The target was a bacterial repeat domain-containing protein from Wenyingzhuangia.

Target sequence: MKRLLFISIFALFLTSCIKDDDDCNLNYRFDTLPVESITLPSSFELNEKYDITINYNLPNSSHNFYQLYFEHNNKERIVAVISYVNEDVSATGPVINKDYTFKLTAAQEDEYIFKIWKGKDENDDDIYETFTVPVIDSSQN

Starting nanobody, numbered sequentially along the chain: QVQLQESGGGLVQAGGSLRLSCAASGSSISNGGVGWYRQAPGKQREFVAISFIPDPLYAGSVKGRFTISRDNAKNTVYLQMNSLEPEDTAVYYCNVYKFTKDYWGQGTQVTVSA

In silico complex, binder last:
Amino acid sequence: MKRLLFISIFALFLTSCIKDDDDCNLNYRFDTLPVESITLPSSFELNEKYDITINYNLPNSSHNFYQLYFEHNNKERIVAVISYVNEDVSATGPVINKDYTFKLTAAQEDEYIFKIWKGKDENDDDIYETFTVPVIDSSQN
Amino acid sequence: QVQLQESGGGLVQAGGSLRLSCAASGSSISNGGVGWYRQAPGKQREFVAISFIPDPLYAGSVKGRFTISRDNAKNTVYLQMNSLEPEDTAVYYCNVYKFTKDYWGQGTQVTVSA
């Protein structure tokens, strides 16, 4: 009699690293988290400094803030959050909402085009929400 | 597209030291996560270190003996391995995480003889 092996991908791993388990190897990896919102002024003044605040979520207890992802591409500014993930901790616990504030000197002329990353669609393409902030040079008036 | 090339592996006696290097090309690693992993024969790949959190994180088995660093100007990641033990024998992999994508080197063999 041949046994049919049904390969079930239901790997329900509640991975918990009990403190008394000295052989527990913590596994870390990186992940990217979407930006929920960004707070921008209606305009920048050329060469002035601004505090820019983004809002994001840690989806569960395994995610931790690693760094801001902030890519410059001409006038575009791509914004996301990089997290590090502890794979030996159960992906449980509540969503934790966070703010992150960074400084920006408005040295780019004419405008900034902020693209906050919203995740990927079903075709694995990046989703962005886009905000344009004009740059004003009041020194010329 | 990031390409990674590890070097600096080899055979060393227990108690010795090696410095692994991972040269990145194609893109800067300054906006990326960087780490080292290793795989011993017959074992799963395991975490060794990640850098650029206020302090690096290390696996318990290497803490105090290994040091991860990076030089963004040279686009290179390093792993200084001191007080090597036979249990450190593995293929060591450099990892760079660049906006939604992991990049891996081909690995470099480290063999620690008793």
């Amino acid at each position: 009699m041949k046994r049919l092996l049904f390969i079930s991908i239901f790997a329900l791993f509640l991975t918990s690293c009990i403190k008394d388990d000295d052989d527990c190897n913590l596994n870390y990896r990186f992940d990217t988290l979407p930006v929920e919102s960004i707070t921008l002024p209606s305009s920048f003044e050329l060469n002035e400094k601004y505090d820019i605040t983004i809002n994001y979520n840690l989806p569960n207890s395994s995610h931790n803030f690693y760094q801001l992802y902030f890519e410059h591409n001409n006038k575009e500014r791509i914004v996301a959050v990089i997290s590090y993930v502890n794979e030996d901790v159960s992906a449980t616990g509540p969503v934790i909402n966070k703010d992150y504030t960074f400084k920006l000197t408005a040295a780019q002329e004419d405008e900034y085009i902020f693209k906050i990353w919203k995740g990927k669609d079903e075709n694995d393409d990046d989703i962005y929400e886009t905000f344009t902030v004009p740059v004003i040079d009041s020194s010329q008036n | 597209q990031v390409q990674l090339q590890e070097s600096g592996g080899g055979l060393v006696q227990a108690g010795g030291s090696l410095r692994l290097s991972c040269a990145a090309s194609g893109s800067s690693i300054s906006n990326g996560g960087v780490g080292w992993y290793r795989q011993a024969p017959g074992k799963q790949r395991e975490f060794v270190a990640i850098s650029f959190i206020p302090d690096p994180l290390y696996a318990g088995s290497v803490k105090g003996r290994f040091t991860i660093s990076r030089d963004n100007a040279k686009n290179t990641v390093y792993l200084q391995m001191n007080s090597l033990e036979p249990e450190d024998t593995a293929v060591y992999y450099c990892n760079v995480y660049k906006f939604t994508k992991d990049y891996w080197g081909q690995g470099t063999q480290v063999t620690v003889s008793a």

All structures here were modeled, so every effect on binding is a prediction rather than a measurement.

## Variant 1

I50L+Y97D changed CDR2 Ile50, which lay against target Phe30 and Tyr84, and CDR3 Tyr97, which contacted target Phe30, Asp31 and Ile82 and hydrogen-bonded to Thr32. The pair was predicted to be strongly deleterious. No reliable pose emerged. Trading a ring for a carboxylate near target Asp31 may have lost packing and added repulsion.

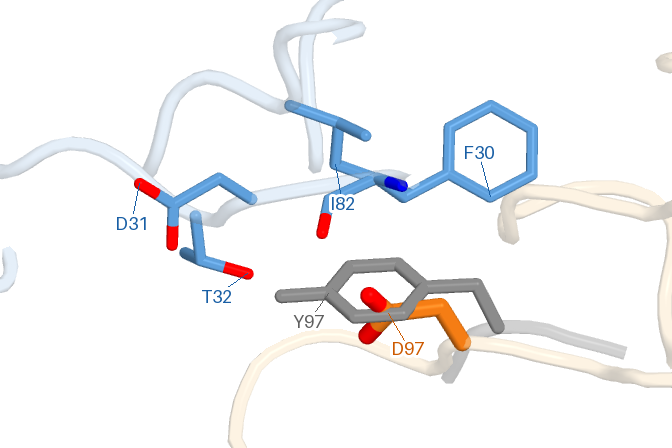
Y97D beside target Phe30, Asp31, Thr32 and Ile82, with the old side chain gray, the new one orange and target residues blue. Throughout, dashed lines are the polar contacts of just the one model drawn; only those that persist from model to model count as bonds in the text.

## Variant 2

V34L+F52L+L57Y+Y97T replaced Tyr97, the peripheral CDR1 Val34, and two CDR2 residues: Phe52, against target Tyr66, and Leu57, against target Tyr28 and Tyr84. The predicted effect was deleterious. The pose moved, and although Leu52 gained contacts, Tyr57 kept only target Tyr28 and Thr97 only target Phe30. Threonine was probably too short to replace the ring.

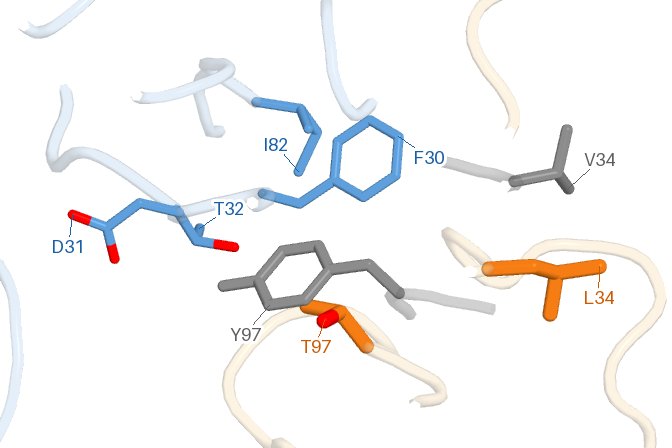
Y97T and V34L with target Phe30, Asp31, Thr32 and Ile82.

## Variant 3

V34A+I50S+N95Y altered Ile50 and two residues that only grazed target Phe30, Val34 and CDR3 Asn95. This was predicted to be neutral, and the parent sequence stayed. Ser50 gave up most of isoleucine's contact, while Tyr95 settled against target Phe30, so loss and gain may have canceled.

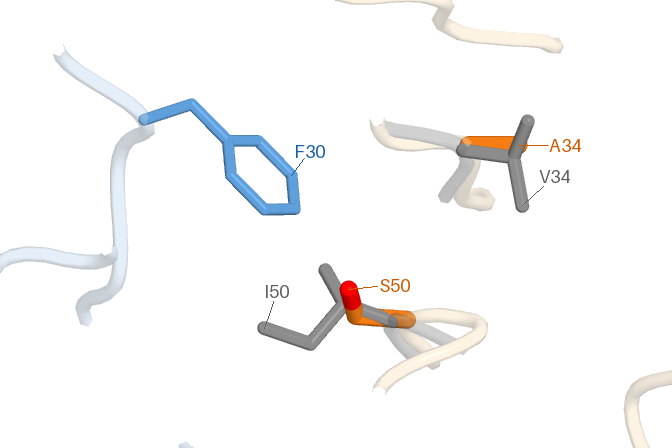
I50S and V34A near target Phe30, with the old binder laid onto the new pose.

## Variant 4

I50W+I53F put aromatic rings at position 50 and in place of CDR2 Ile53, which touched target Tyr66 and Tyr84. Together they were predicted to be deleterious. Trp50 added target Tyr28 and Arg29, but Phe53 only brushed target Tyr66. The extra bulk may have fitted poorly.

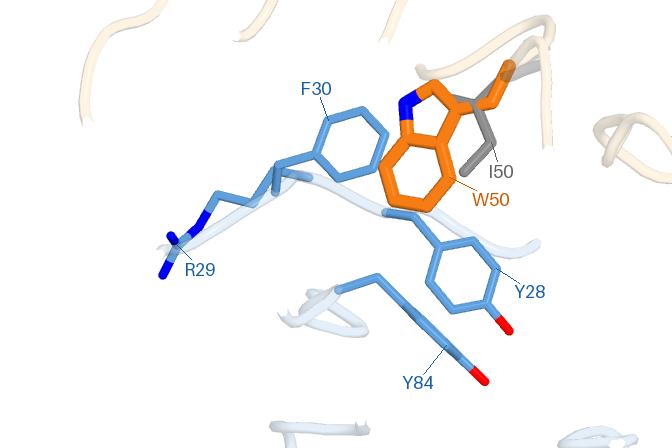
I50W with target Tyr28, Arg29, Phe30 and Tyr84, the old binder overlaid on the new pose.

## Variant 5

I53V+L57S+Y97S+F99K changed Ile53, Leu57, Tyr97 and CDR3 Phe99, which sat among target Thr32, Tyr69, Ala80 and Trp117. A strongly deleterious effect was predicted. The nanobody found no dependable placement, plausibly because three large hydrophobic contacts became polar or charged at once.

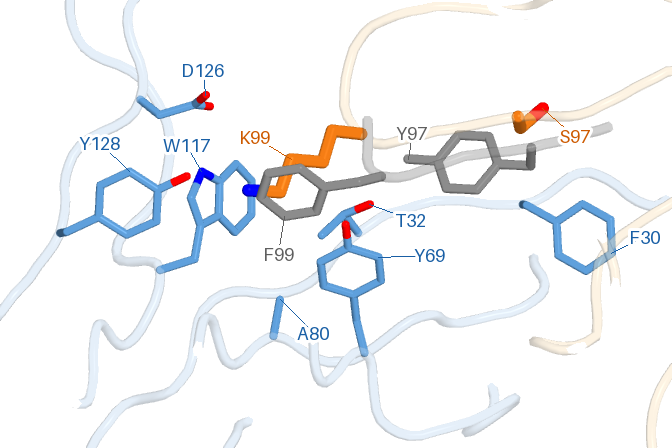
F99K and Y97S near target Phe30, Thr32, Tyr69 and Trp117, laid onto the earlier design's pose.

## Variant 6

L57M+T100S swapped Leu57 and CDR3 Thr100, which rested on target Thr32, Trp117 and Lys120. The variant was predicted to be deleterious. Met57 kept both target tyrosines, but Ser100 retained only a backbone hydrogen bond to target Thr32, suggesting that threonine's methyl group had supplied useful packing.

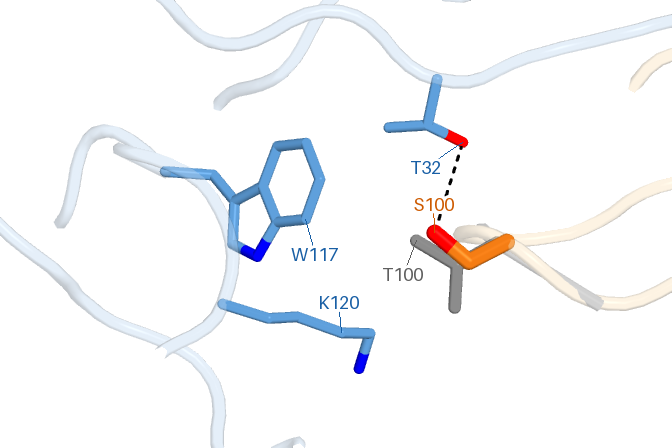
T100S with target Thr32, Trp117 and Lys120.

## Variant 7

G32W+F52W+F99Y enlarged Phe52, Phe99 and CDR1 Gly32, which skimmed target Tyr66 and Gln67. Modeling predicted the set to be deleterious. Tyr99 hydrogen-bonded to target Tyr128, and Trp52 still touched target Tyr66. Trp32 reached target Tyr69 while the binder's Asn31 lost it, so crowding may have outweighed the new bond.

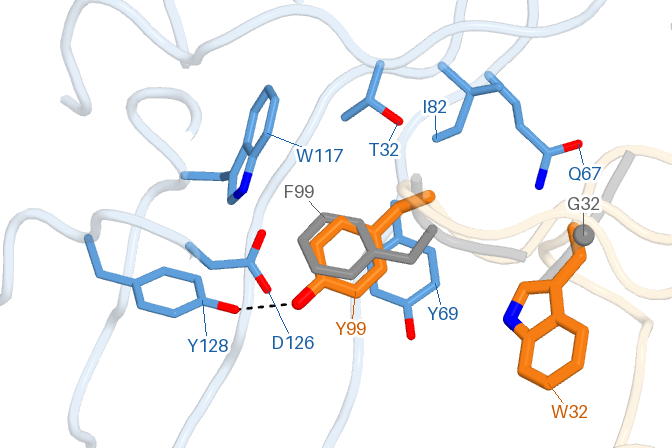
F99Y and G32W with target Thr32, Tyr69, Trp117 and Tyr128.

## Variant 8

N31W+Y97I replaced Tyr97 and CDR1 Asn31, which leaned on target Tyr69. These swaps were predicted to be deleterious. Trp31 spread across target Leu68, Tyr69 and Phe70, but Ile97 lost target Thr32 and Ile82. Hydrophobicity alone seemed unable to replace a ring at position 97.

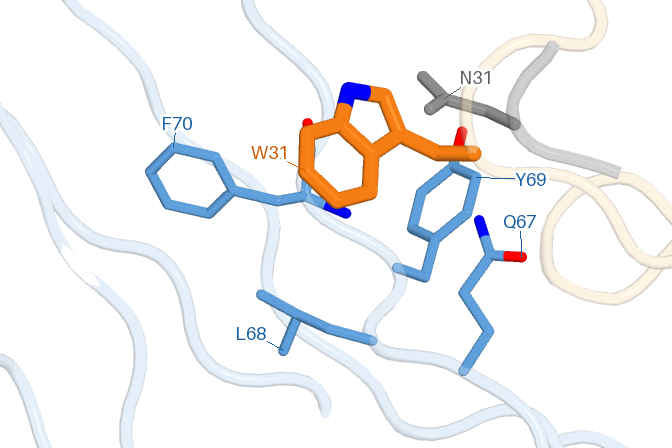
N31W with target Gln67, Leu68, Tyr69 and Phe70.

## Variant 9

L57N+T100M changed Leu57, on target Tyr28 and Tyr84, and Thr100, on target Thr32, Trp117 and Lys120. The prediction was deleterious. Met100 kept those partners, while Asn57 hydrogen-bonded to target Tyr28 but lost Tyr84. An amide may have suited these aromatic neighbors less than leucine.

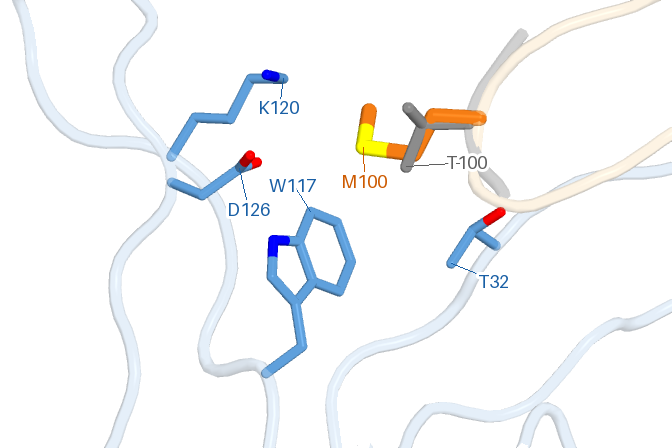
T100M with target Thr32, Trp117, Lys120 and Asp126.

## Variant 10

S30A+Y97F removed hydroxyls from CDR1 Ser30, at the edge of target Gln67, and from Tyr97, which hydrogen-bonded to target Thr32. The pair was predicted to be beneficial and became the parent sequence. Phe97 covered target Phe30, Asp31, Thr32 and Ile82 without hydrogen bonds, suggesting that the ring mattered more than its hydroxyl. The backbone of Ala30 bonded to target Gln67, so either swap could have helped.

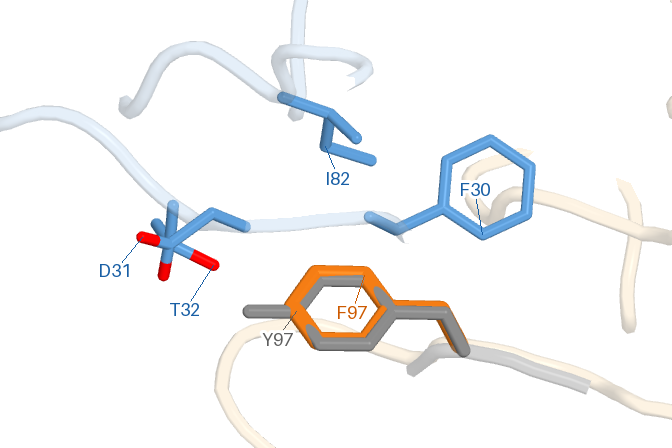
Y97F with target Phe30, Asp31, Thr32 and Ile82.

## Variant 11

G33R+V34G+S51A+F52Y changed Val34 and CDR1 Gly33, both marginal contacts, along with Ser51, whose backbone bonded to target Tyr66, and Phe52, by then on target Tyr66 and Tyr84. The combination was predicted to be strongly deleterious. Arg33 hydrogen-bonded to target Gln67, but the pose shifted, Ala51 lost its bond and Tyr52 lost target Tyr84. Arginine may have pushed CDR2 out of place.

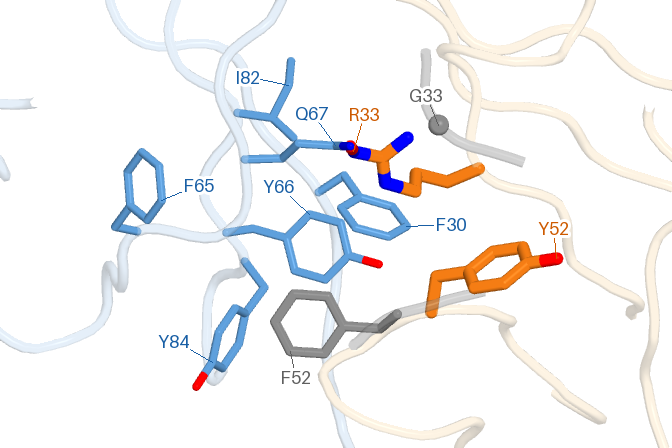
G33R and F52Y with target Phe30, Tyr66, Gln67 and Tyr84.

## Variant 12

N31S+G33A+T100N replaced Asn31, on target Tyr69, Gly33, near target Phe30, Tyr66 and Ile82, and Thr100. It was predicted to be deleterious. Ser31 traded target Tyr69 for a backbone bond to Gln67, and Ala33 met target Phe30 and Tyr66. Asn100 hydrogen-bonded to target Thr32 while Phe99 lost its own bond there. These mixed changes gave no clear explanation.

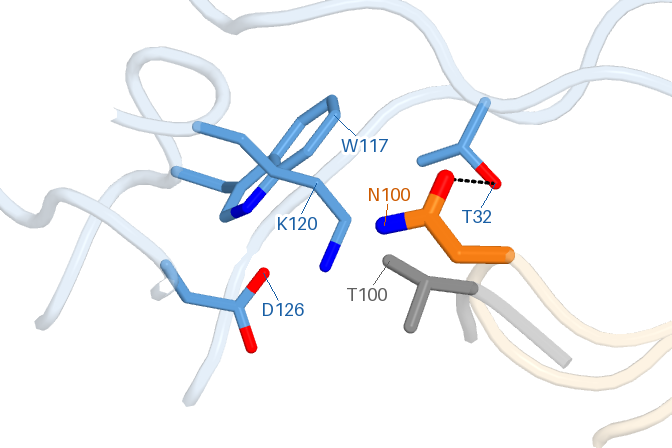
T100N with target Thr32, Trp117, Lys120 and Asp126.

## Variant 13

G35I+S51I+F97T+F99E altered Ser51, CDR1 Gly35, which grazed target Phe30, and the CDR3 rings Phe97 and Phe99 on either side of target Thr32. The predicted result was strongly deleterious. No trustworthy pose formed. As in variant 5, both rings were gone and a charge occupied a position that had faced largely hydrophobic residues, which was the likely cause.

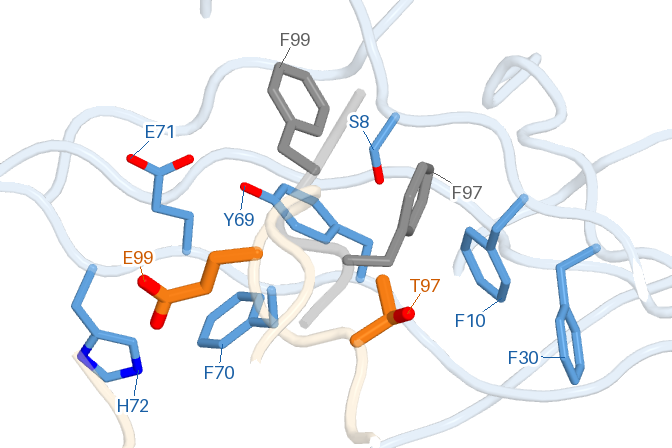
F99E and F97T with target Phe30, Tyr69, Phe70 and Glu71.

## Variant 14

N31W+G33W+F52M swapped Asn31, Gly33 and Phe52, which lay around target Tyr66 and Tyr69. This was predicted to be strongly deleterious. Trp33 made broad contact and Met52 added target Phe30, but Trp31 disengaged and Ser51 lost its bond to target Tyr66. Variant 11 had lost the same bond, hinting that bulk at position 33 disturbed CDR2.

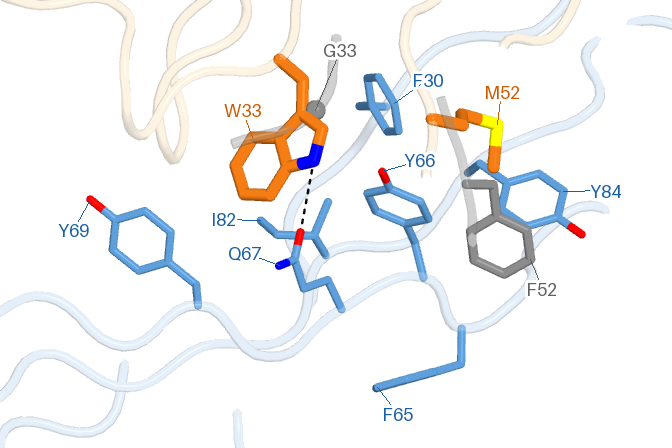
G33W and F52M with target Phe30, Tyr66, Gln67 and Tyr84.

## Variant 15

A30S+N31S+I53D+F97H changed Ala30, bonded to target Gln67, Asn31, on target Tyr69, Ile53, which no longer held a steady contact, and Phe97. The set was predicted to be beneficial and became the parent sequence. His97 lay on target Phe30 and Asp31 and hydrogen-bonded to Thr32, perhaps benefiting from being both flat and polar. Ser31 took over the backbone bond to target Gln67, and Asp53 stayed clear of the target. No single swap could be credited.

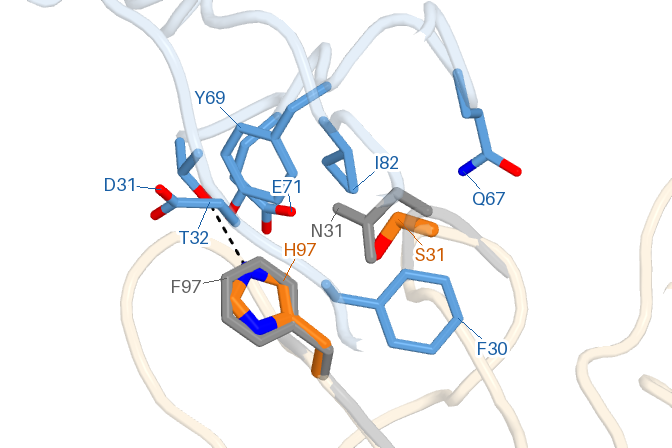
F97H and N31S with target Phe30, Asp31, Thr32, Gln67 and Tyr69.

## Variant 16

S31N+G32A+F52V altered Ser31, on target Gln67 and Tyr69, the peripheral Gly32, and Phe52, on target Tyr66 and Tyr84. Predicted to be beneficial, this variant became the parent sequence. Asn31 kept target Tyr69 and Ala32 remained peripheral. Val52 added target Phe30, while Ile50 gained target Tyr84 and His97 gained target Ile82. Compact valine may have allowed closer seating, since the longer leucine and methionine had reached the same partners in variants that fared worse.

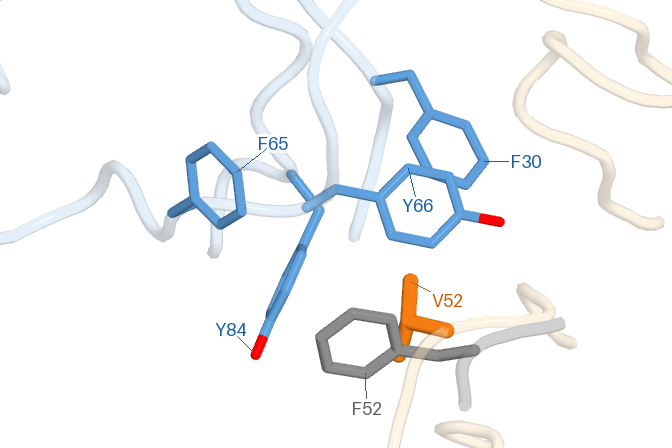
F52V with target Phe30, Phe65, Tyr66 and Tyr84.

## Variant 17

S51T+V52E+L57A+Y58W changed four CDR2 residues: Ser51, bonded to target Tyr66, Val52 and Leu57, both on the target's aromatic cluster, and Tyr58, which skimmed target Leu26. The swaps were predicted to be deleterious. Thr51 added a hydrogen bond to target Tyr66, but Glu52 lost target Phe30 and Tyr84, and Ala57 and Trp58 made no lasting contact. The lost hydrophobic packing probably dominated.

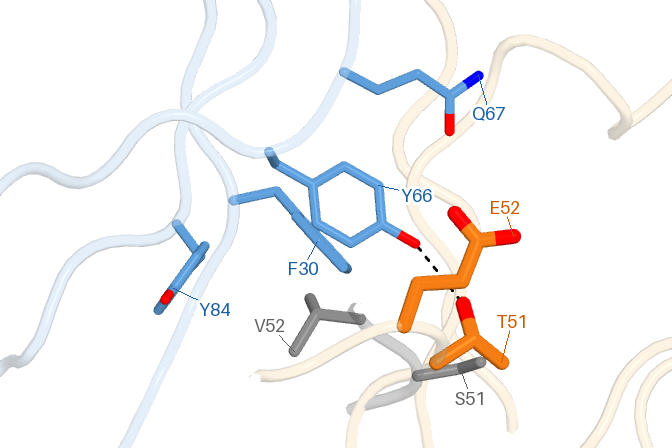
V52E and S51T with target Phe30, Tyr66, Gln67 and Tyr84.

## Final design

Variant 16 was the best overall, carrying G32A+F52V+I53D+Y97H relative to the start. It was predicted to be a large improvement, with a confidently modeled interface.

Final sequence: QVQLQESGGGLVQAGGSLRLSCAASGSSISNAGVGWYRQAPGKQREFVAISVDPDPLYAGSVKGRFTISRDNAKNTVYLQMNSLEPEDTAVYYCNVHKFTKDYWGQGTQVTVSA

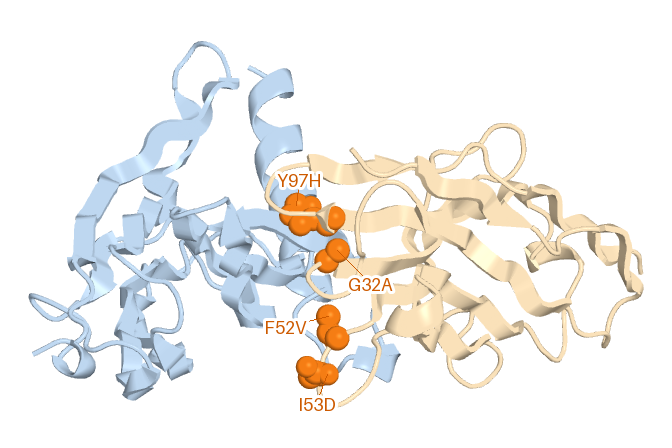
The final complex, with the target pale blue, the binder pale orange and side chains that differ from the start as orange spheres.

## What the predictions favored

In CDR3, the predictions favored a ring at position 97, phenylalanine or histidine, over target Phe30, Asp31 and Ile82. They favored keeping Phe99 among target Thr32, Tyr69, Ala80 and Trp117, and Thr100 against target Thr32, Trp117 and Lys120.

In CDR2, aliphatic Ile50, Val52 and Leu57 suited the aromatic surface of target Tyr28, Phe30, Tyr66 and Tyr84, with the Ser51 backbone bonded to Tyr66. Framework Tyr37 and Phe47 engaged target Tyr28, framework Arg70 bonded to target Tyr66, and CDR1 Asn31 rested on target Tyr69.

The predictions disfavored non-aromatic residues at binder position 97, charges at 52 or 99, bulk at 32 or 33, and replacing Leu57. Extra contacts or hydrogen bonds often failed to improve a design. Because every variant combined several swaps, these preferences were inferred from patterns across variants.